# Recognizing a helical face of a DUF2007 domain

A helix whose exposed face carries mostly small hydrocarbon side chains offers a binder little to grip. The site studied here, on a DUF2007 domain-containing protein from unclassified Acidobacteriota, posed that problem: a low stretch of alanine and valine ran up to a phenylalanine flanked by acidic residues. A partner had to cover the nonpolar surface while accommodating the charges at its edge.

Target sequence: MSDADLVVVGRFNSRFEADVAKSALDAAGLDSMIRSDDVAGMRPPLSLTNGVELIVRADDAMAAREILQQPK

Starting minibinder, 89 residues: MSKKERRRRRRRFYAKVFAHVFRLILEEQGVDSRRGEELLEELERVVNSDPERAREILEEIMEIVRSMEGVSERQLRYMRIYKRRVLRA

Predicted structure:
């Protein structure tokens, strides 16, 4: 899968929140990956960039966004 | 698909997310919970067929998490959200 086919469907302040969101996509059967600027857990208290990103294939983006918008 | 089937699918979906959140918390705390895993296996079996047992399981897992040192109020809030979604689906 090339990077040109990937889109960000969520941005989070922490890895835990991204992992919760990824769990919802996993339960729905959608492949996803987490991407962040802080490698190996070396992170500042406040991200100066995009934080922790949840990414999916472009073909799955609409479905992923619908799943992530479900009410709390 | 019928309304009943949509509710059952949604309930299973939220139960899966609840289980994943619990396991994420265990991983962050560096601990295992054999009792918690046994309860999650039963939850999968009963979530649509035995609502009262499902509620009891969810509450017991909440107590396991509350008893852990280092679990944040934010983490507990996510657990409560998905518990509520299972019960209200």
């Amino acid at each position: 899968m090339s990077d040109a086919d990937l889109v960000v469907v969520g941005r989070f302040n922490s890895r835990f929140e991204a992992d919760v969101a990824k769990s919802a996509l996993d339960a729905a059967g959608l492949d996803s990956m987490i991407r962040s600027d802080d490698v190996a857990g070396m992170r500042p208290p406040l991200s100066l960039t995009n934080g922790v990103e949840l990414i999916v294939r472009a073909d799955d983006a609409m479905a992923a966004r619908e799943i992530l918008q479900q009410p709390k | 698909m019928s309304k009943k089937e949509r509710r059952r699918r949604r309930r299973r979906f939220y139960a899966k997310v609840f289980a994943h959140v619990f396991r994420l918390i265990l991983e962050e705390q560096g601990v295992d919970s054999r009792r918690g895993e046994e309860l999650l296996e039963e939850l999968e079996r009963v979530v649509n067929s035995d609502p009262e047992r499902a509620r009891e399981i969810l509450e017991e897992i909440m107590e396991i998490v509350r008893s852990m040192e280092g679990v944040s109020e934010r983490q507990l809030r996510y657990m409560r959200i998905y518990k509520r979604r299972v019960l209200r689906a």

All structures here were predicted, and every verdict on binding came from computed interface scores rather than measurement.

The starting binder engaged the site through helices 1 and 4. Along helix 1, its F13, K16 and V17 covered the target's A24, A27 and A28, its H20 met S23, and its V21, L24, I25 and E28 lay over the region around F16, D19 and V20. From helix 4, binder R74, Q75 and Y78 approached target F16, E17 and V20, while I81 and R85 reached the target's C-terminal tail. Each variant was built on the best design so far, called the reference, and compared with it. All swaps were in the binder.

## E28Y

With E28Y, predicted affinity was higher than for the starting design. The glutamate, on helix 1, had rested against target F16. Tyrosine kept that contact and added hydrogen bonds to the target's F16 backbone and to D19. An aromatic ring with a hydroxyl donor probably suited a phenylalanine beside an aspartate better than a negative charge had. This variant became the reference.

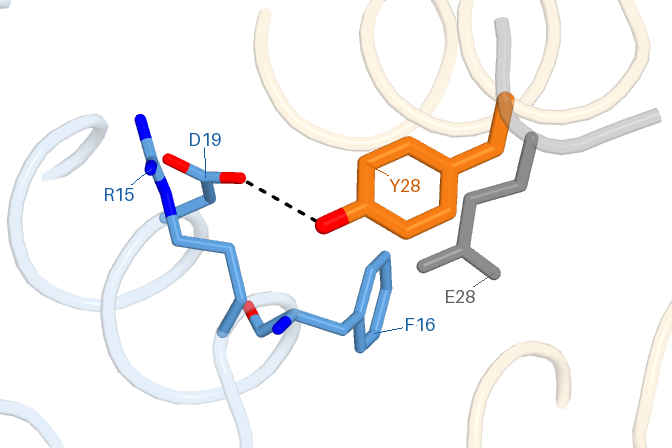
E28Y beside target R15, F16 and D19, with the old side chain in gray, the new one in orange and target residues in blue. Only one of the repeated predictions is pictured each time, with dashes for its possible hydrogen bonds; only those that persist from model to model count as bonds in the text.

## H20S + R74E

Predicted binding was much stronger with H20S + R74E. On helix 1, histidine had lain against target S23, which the smaller serine only grazed. On helix 4, arginine had formed a salt bridge with target E17. Glutamate instead hydrogen-bonded to target S14 and leaned on F16, although its charge now sat near that of E17. Binder L24 lost its contact with F16.

Trading a salt bridge for neighboring like charges would ordinarily look costly. The new contacts may have compensated, or removing the histidine may have let the helices settle closer, but the paired swaps left the credit unassigned. Both were carried forward with E28Y as the new reference.

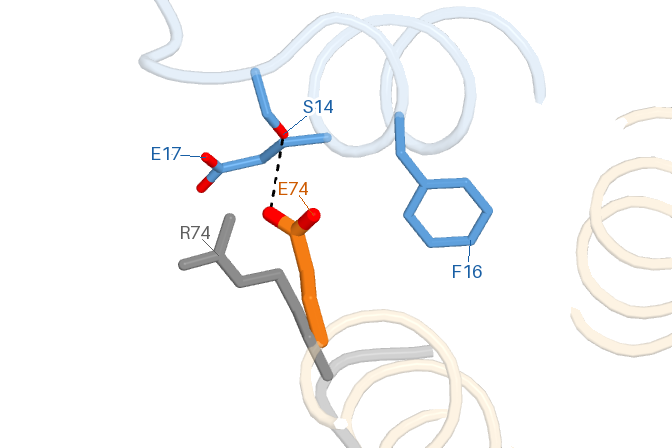
Position 74 in the R74E swap, with target S14, F16 and E17.

## I25A

I25A was expected to reduce affinity and was not kept. Isoleucine had pressed against target F16 from helix 1, whereas alanine scarcely reached it. Binder L24 regained contact with the ring, but this apparently did not replace the lost hydrocarbon surface.

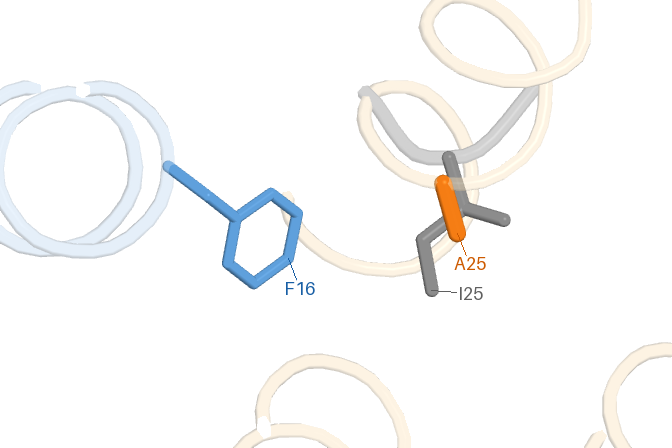
The I25A swap next to target F16.

## V17T + I25A

The V17T + I25A variant scored far below the reference. Binder V17 had covered target A24 and I25 had met F16, but the variant could not be placed reliably, so its contacts were unknown. Since I25A alone had cost less, the polar threonine probably added to the loss.

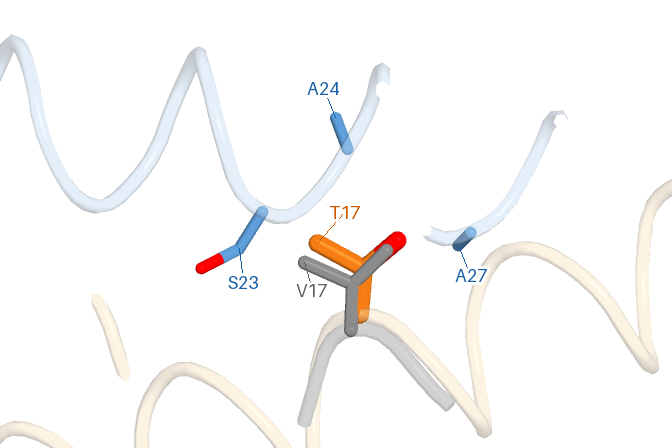
The V17T swap, shown with target S23, A24 and A27.

## E74V

E74V left predicted affinity essentially unchanged. Valine gave up the hydrogen bond to target S14 and the contact with F16, but it lay against E17 without bringing a like charge. These effects may have cancelled, and the result suggested that the glutamate's hydrogen bond was dispensable. The reference retained E74.

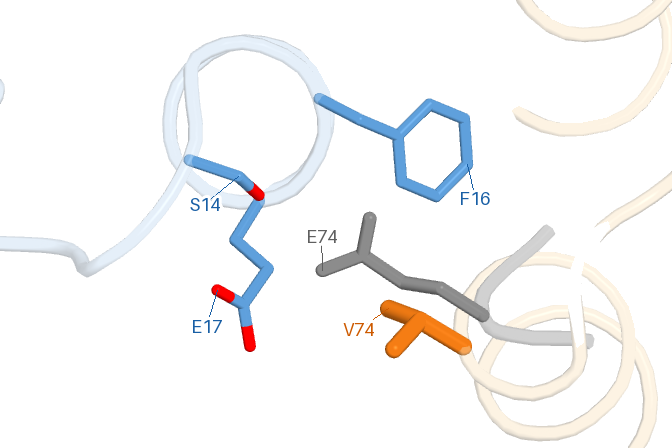
E74V among target S14, F16 and E17.

## I25A + Y82W

For I25A + Y82W, predicted binding was much weaker. In the reference, I25 had supported target F16, and Y82 on helix 4 had only brushed target V20 and A24. No dependable arrangement of the complex emerged for the variant. The loss exceeded that of I25A alone, suggesting that the bulkier tryptophan was poorly accommodated, at least in this combination.

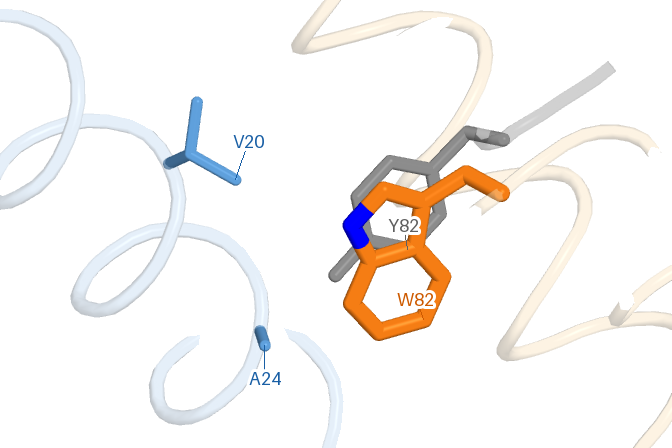
The Y82W swap near target V20 and A24.

## E74G + Y78F

Predicted affinity was lower with E74G + Y78F. Glycine made no lasting contact where glutamate had met target S14 and F16. Phenylalanine preserved the tyrosine's contacts with target F16, E17 and V20 but lacked the hydroxyl that had hydrogen-bonded to E17. Either loss could have mattered, as could glycine's tendency to loosen a helix.

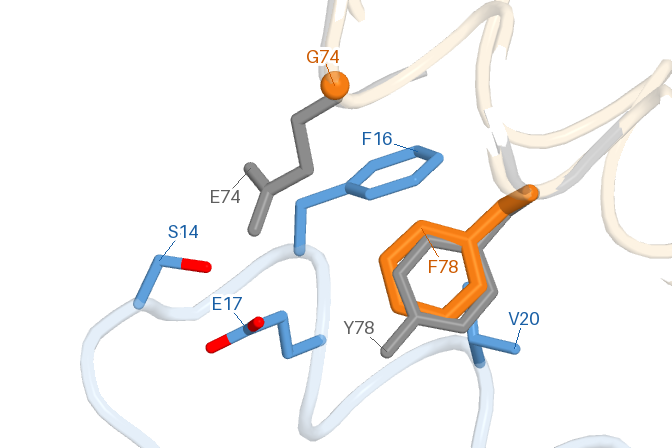
E74G and Y78F, with target S14, F16, E17 and V20.

## I25F + Q75W

I25F + Q75W was expected to reduce affinity sharply. Binder I25 and Q75 had both touched target F16, from helices 1 and 4 respectively. The variant's binding position was too uncertain for contacts to be read. Two larger rings may have crowded the target's phenylalanine, though neither swap was tested alone.

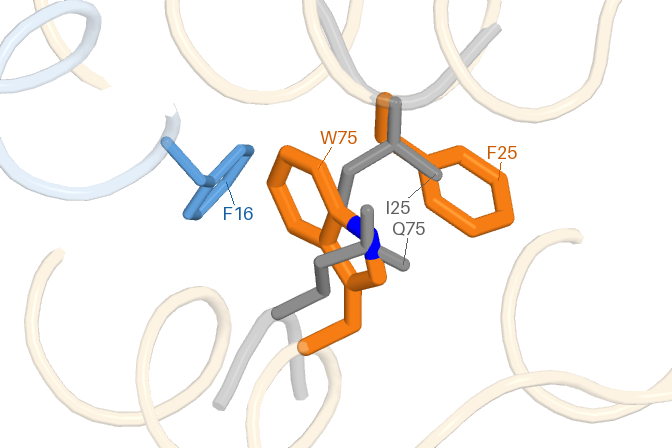
I25F and Q75W around target F16, with the variant laid onto the earlier design's pose.

## E74Y + R88F

The pair E74Y + R88F scored well below the reference. Tyrosine lay against target E17 and hydrogen-bonded to it, replacing the glutamate's contacts with S14 and F16. Near the end of helix 4, arginine had just reached target K72, while phenylalanine found no consistent partner. These contacts did not explain so large a loss, but they showed that a new hydrogen bond was no guarantee of stronger predicted binding.

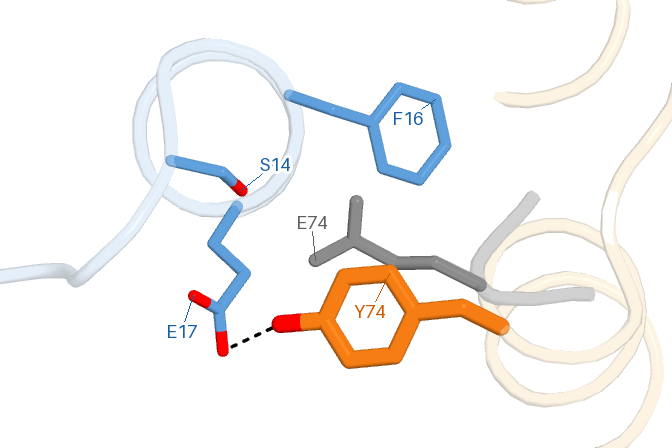
The E74Y swap beside target S14, F16 and E17.

## K16F + R85L

With K16F + R85L, predicted binding was far weaker. On helix 1, phenylalanine met target A27 as lysine had. On helix 4, leucine settled against target P71, where arginine had only skimmed Q70 and P71, and binder E74 gained contact with target E17. The contacts offered no clear cause. Removing two positive charges opposite an acidic target was one possibility.

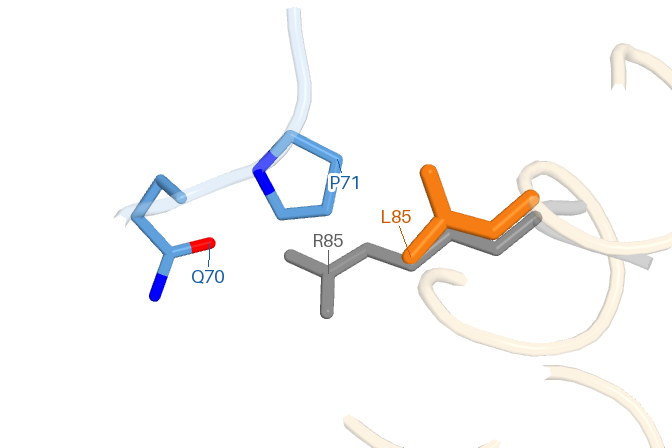
The R85L swap next to target Q70 and P71.

## Q75L + Y78W

Predicted affinity was much lower for Q75L + Y78W. Binder Q75 had touched target F16, and Y78 had spanned F16, E17 and V20 while hydrogen-bonding to E17. The variant yielded no trustworthy model of the complex. Tryptophan may have been too wide for the tyrosine's place, but the leucine's share could not be separated.

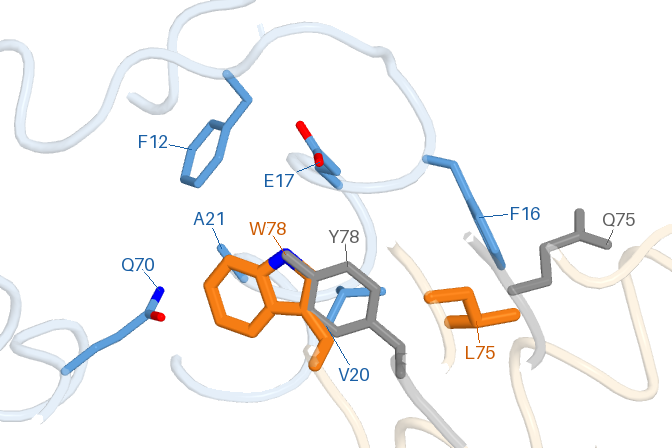
Q75L and Y78W, with target F12, F16, E17, V20, A21 and Q70.

## F13L

On its own, F13L scored far below the reference. The phenylalanine on helix 1 had spread across target A24, A27 and A28. Leucine left that patch and touched target I67, while binder L24 picked up contact with F16. Alanines present a shallow surface, which a broad, flat ring probably covered better than a branched chain could.

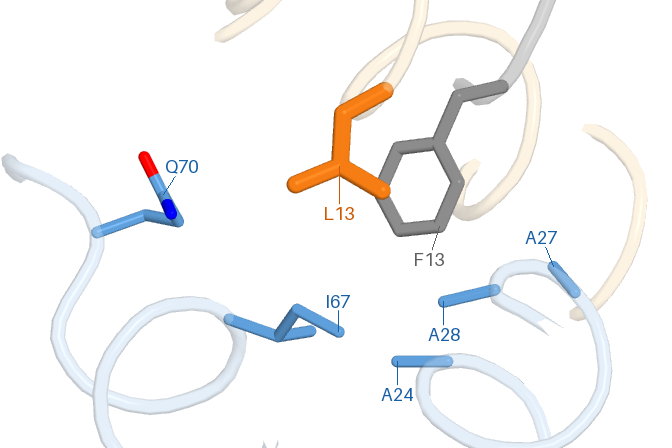
F13L, shown with target A24, A27, A28, I67 and Q70.

## Y82F

Y82F was expected to reduce affinity. Phenylalanine made firmer contact with target V20 than tyrosine, which had lightly touched V20 and A24, and binder L24 again reached F16. The added contacts did not account for the decline. The hydroxyl may have served the binder's own fold or a partly solvated edge.

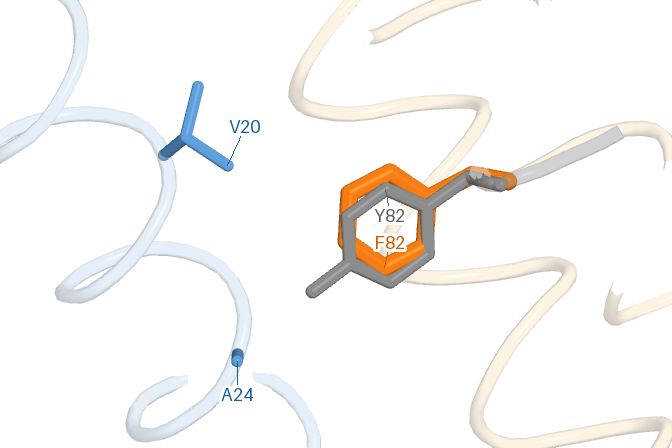
The Y82F swap beside target V20 and A24.

## V21T

Predicted binding was much weaker after V21T. Valine on helix 1 had sat against target V20, whereas threonine made only glancing contact with F16 and V20. Binder Y14 gained a contact with target Q70. Threonine resembles valine in shape but has a hydroxyl in place of a methyl, so the likely cost was stripping water from a polar group on a nonpolar surface.

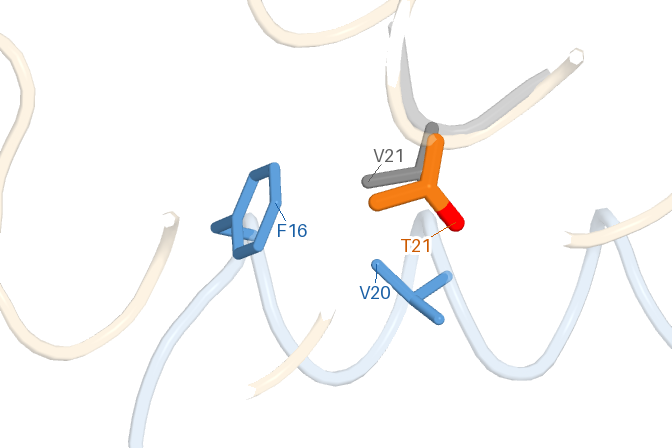
V21T facing target F16 and V20.

## Y14F + Y78L

The Y14F + Y78L variant scored below the reference. On helix 1, phenylalanine rested on target Q70, where tyrosine had brushed P71. Leucine at position 78 kept contact with target F16 and E17 but lost V20 and the hydrogen bond to E17, and binder E74 came away from F16. The shorter reach of leucine was a plausible cause, although Y14F could also have contributed.

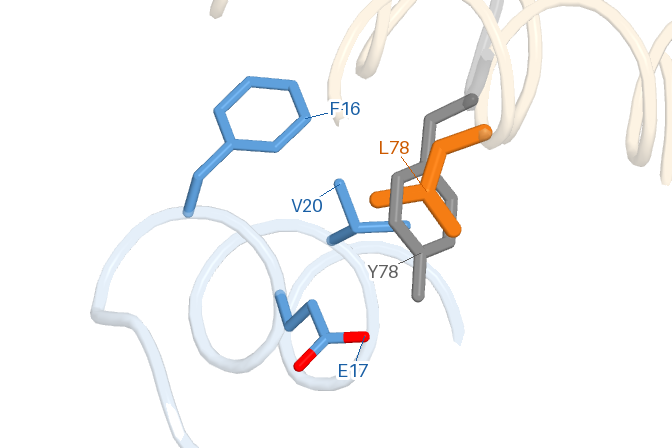
The Y78L swap with target F16, E17 and V20.

## V17T

V17T alone made predicted affinity much lower. Threonine still touched target A24, as valine had, but binder F13 lost its contact with that alanine, while L24 gained one with F16. A hydroxyl here probably disturbed the nonpolar cluster over the target's alanines. This swap was thus enough for a large loss without I25A.

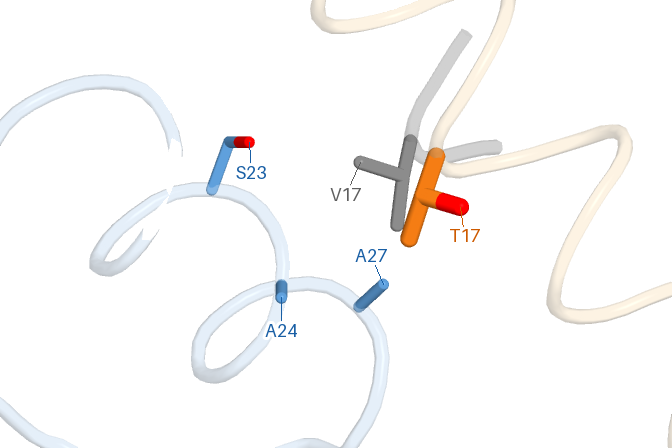
V17T opposite target S23, A24 and A27.

## V17I + S33D

V17I + S33D scored about level with the reference and was not adopted. Isoleucine covered target A24 much as valine had, and binder position 33, in a loop, stayed off the target as either serine or aspartate. Position 17 therefore seemed to tolerate an extra carbon far better than a hydroxyl.

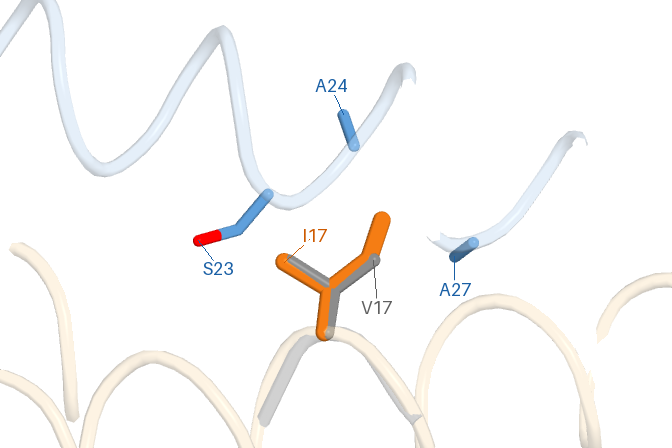
The V17I swap beside target S23, A24 and A27.

## V21I + I25T

V21I + I25T was expected to reduce affinity greatly. Isoleucine at position 21 maintained the contact with target V20, but threonine at position 25 hardly reached F16. The thinner cover on F16 echoed I25A and now came with a polar group. Crowding by the larger residue at position 21 could not be excluded.

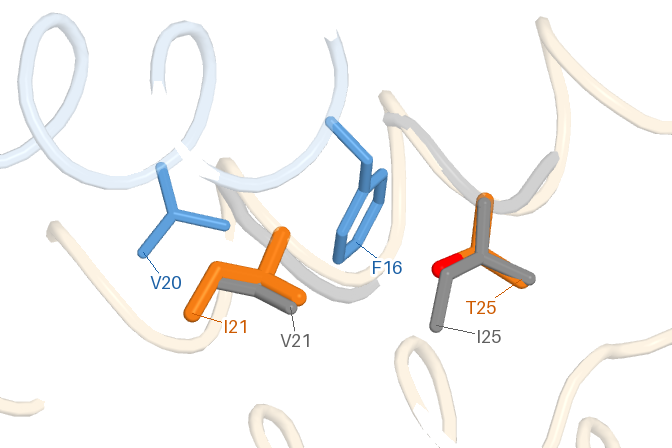
V21I and I25T, with target F16 and V20.

## What the target favors

The best design overall carried H20S + E28Y + R74E. Its predicted binding was much stronger than that of the starting design, and its interface was modelled with confidence.

Final sequence: MSKKERRRRRRRFYAKVFASVFRLILEYQGVDSRRGEELLEELERVVNSDPERAREILEEIMEIVRSMEGVSEEQLRYMRIYKRRVLRA

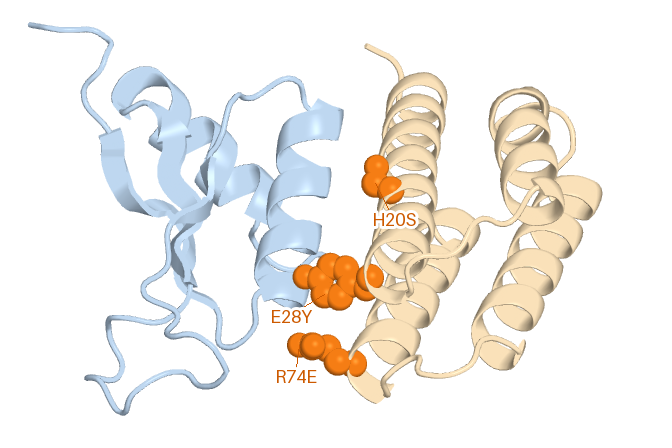
The final complex, with the target in pale blue, the binder in pale orange and the side chains that differ from the start as orange spheres.

The predictions favored close nonpolar cover along the target helix. Binder F13 supplied a flat ring over target A24, A27 and A28, with K16 alongside at A27. Position 17 needed a small aliphatic side chain against A24, either valine or apparently isoleucine. Binder V21 and L24 covered target V20, and I25 supplied the bulk to reach F16.

Near the target's acidic residues, the models favored tyrosines, which combined a ring against F16 with hydrogen bonding: binder Y28 to D19 and the F16 backbone, and Y78 to E17. Binder Q75 also bordered F16. Position 74 accepted glutamate or valine, and serine at position 20 belonged to the best design, though its own contribution was never isolated.

The predictions argued most clearly against threonine at binder positions 17 and 21, against shrinking F13 or I25, and against removing the hydroxyl of Y82. They also discouraged larger aromatics around target F16 and V20, and hydrophobic replacements for the binder's peripheral lysine and arginines, although that evidence came only from paired swaps.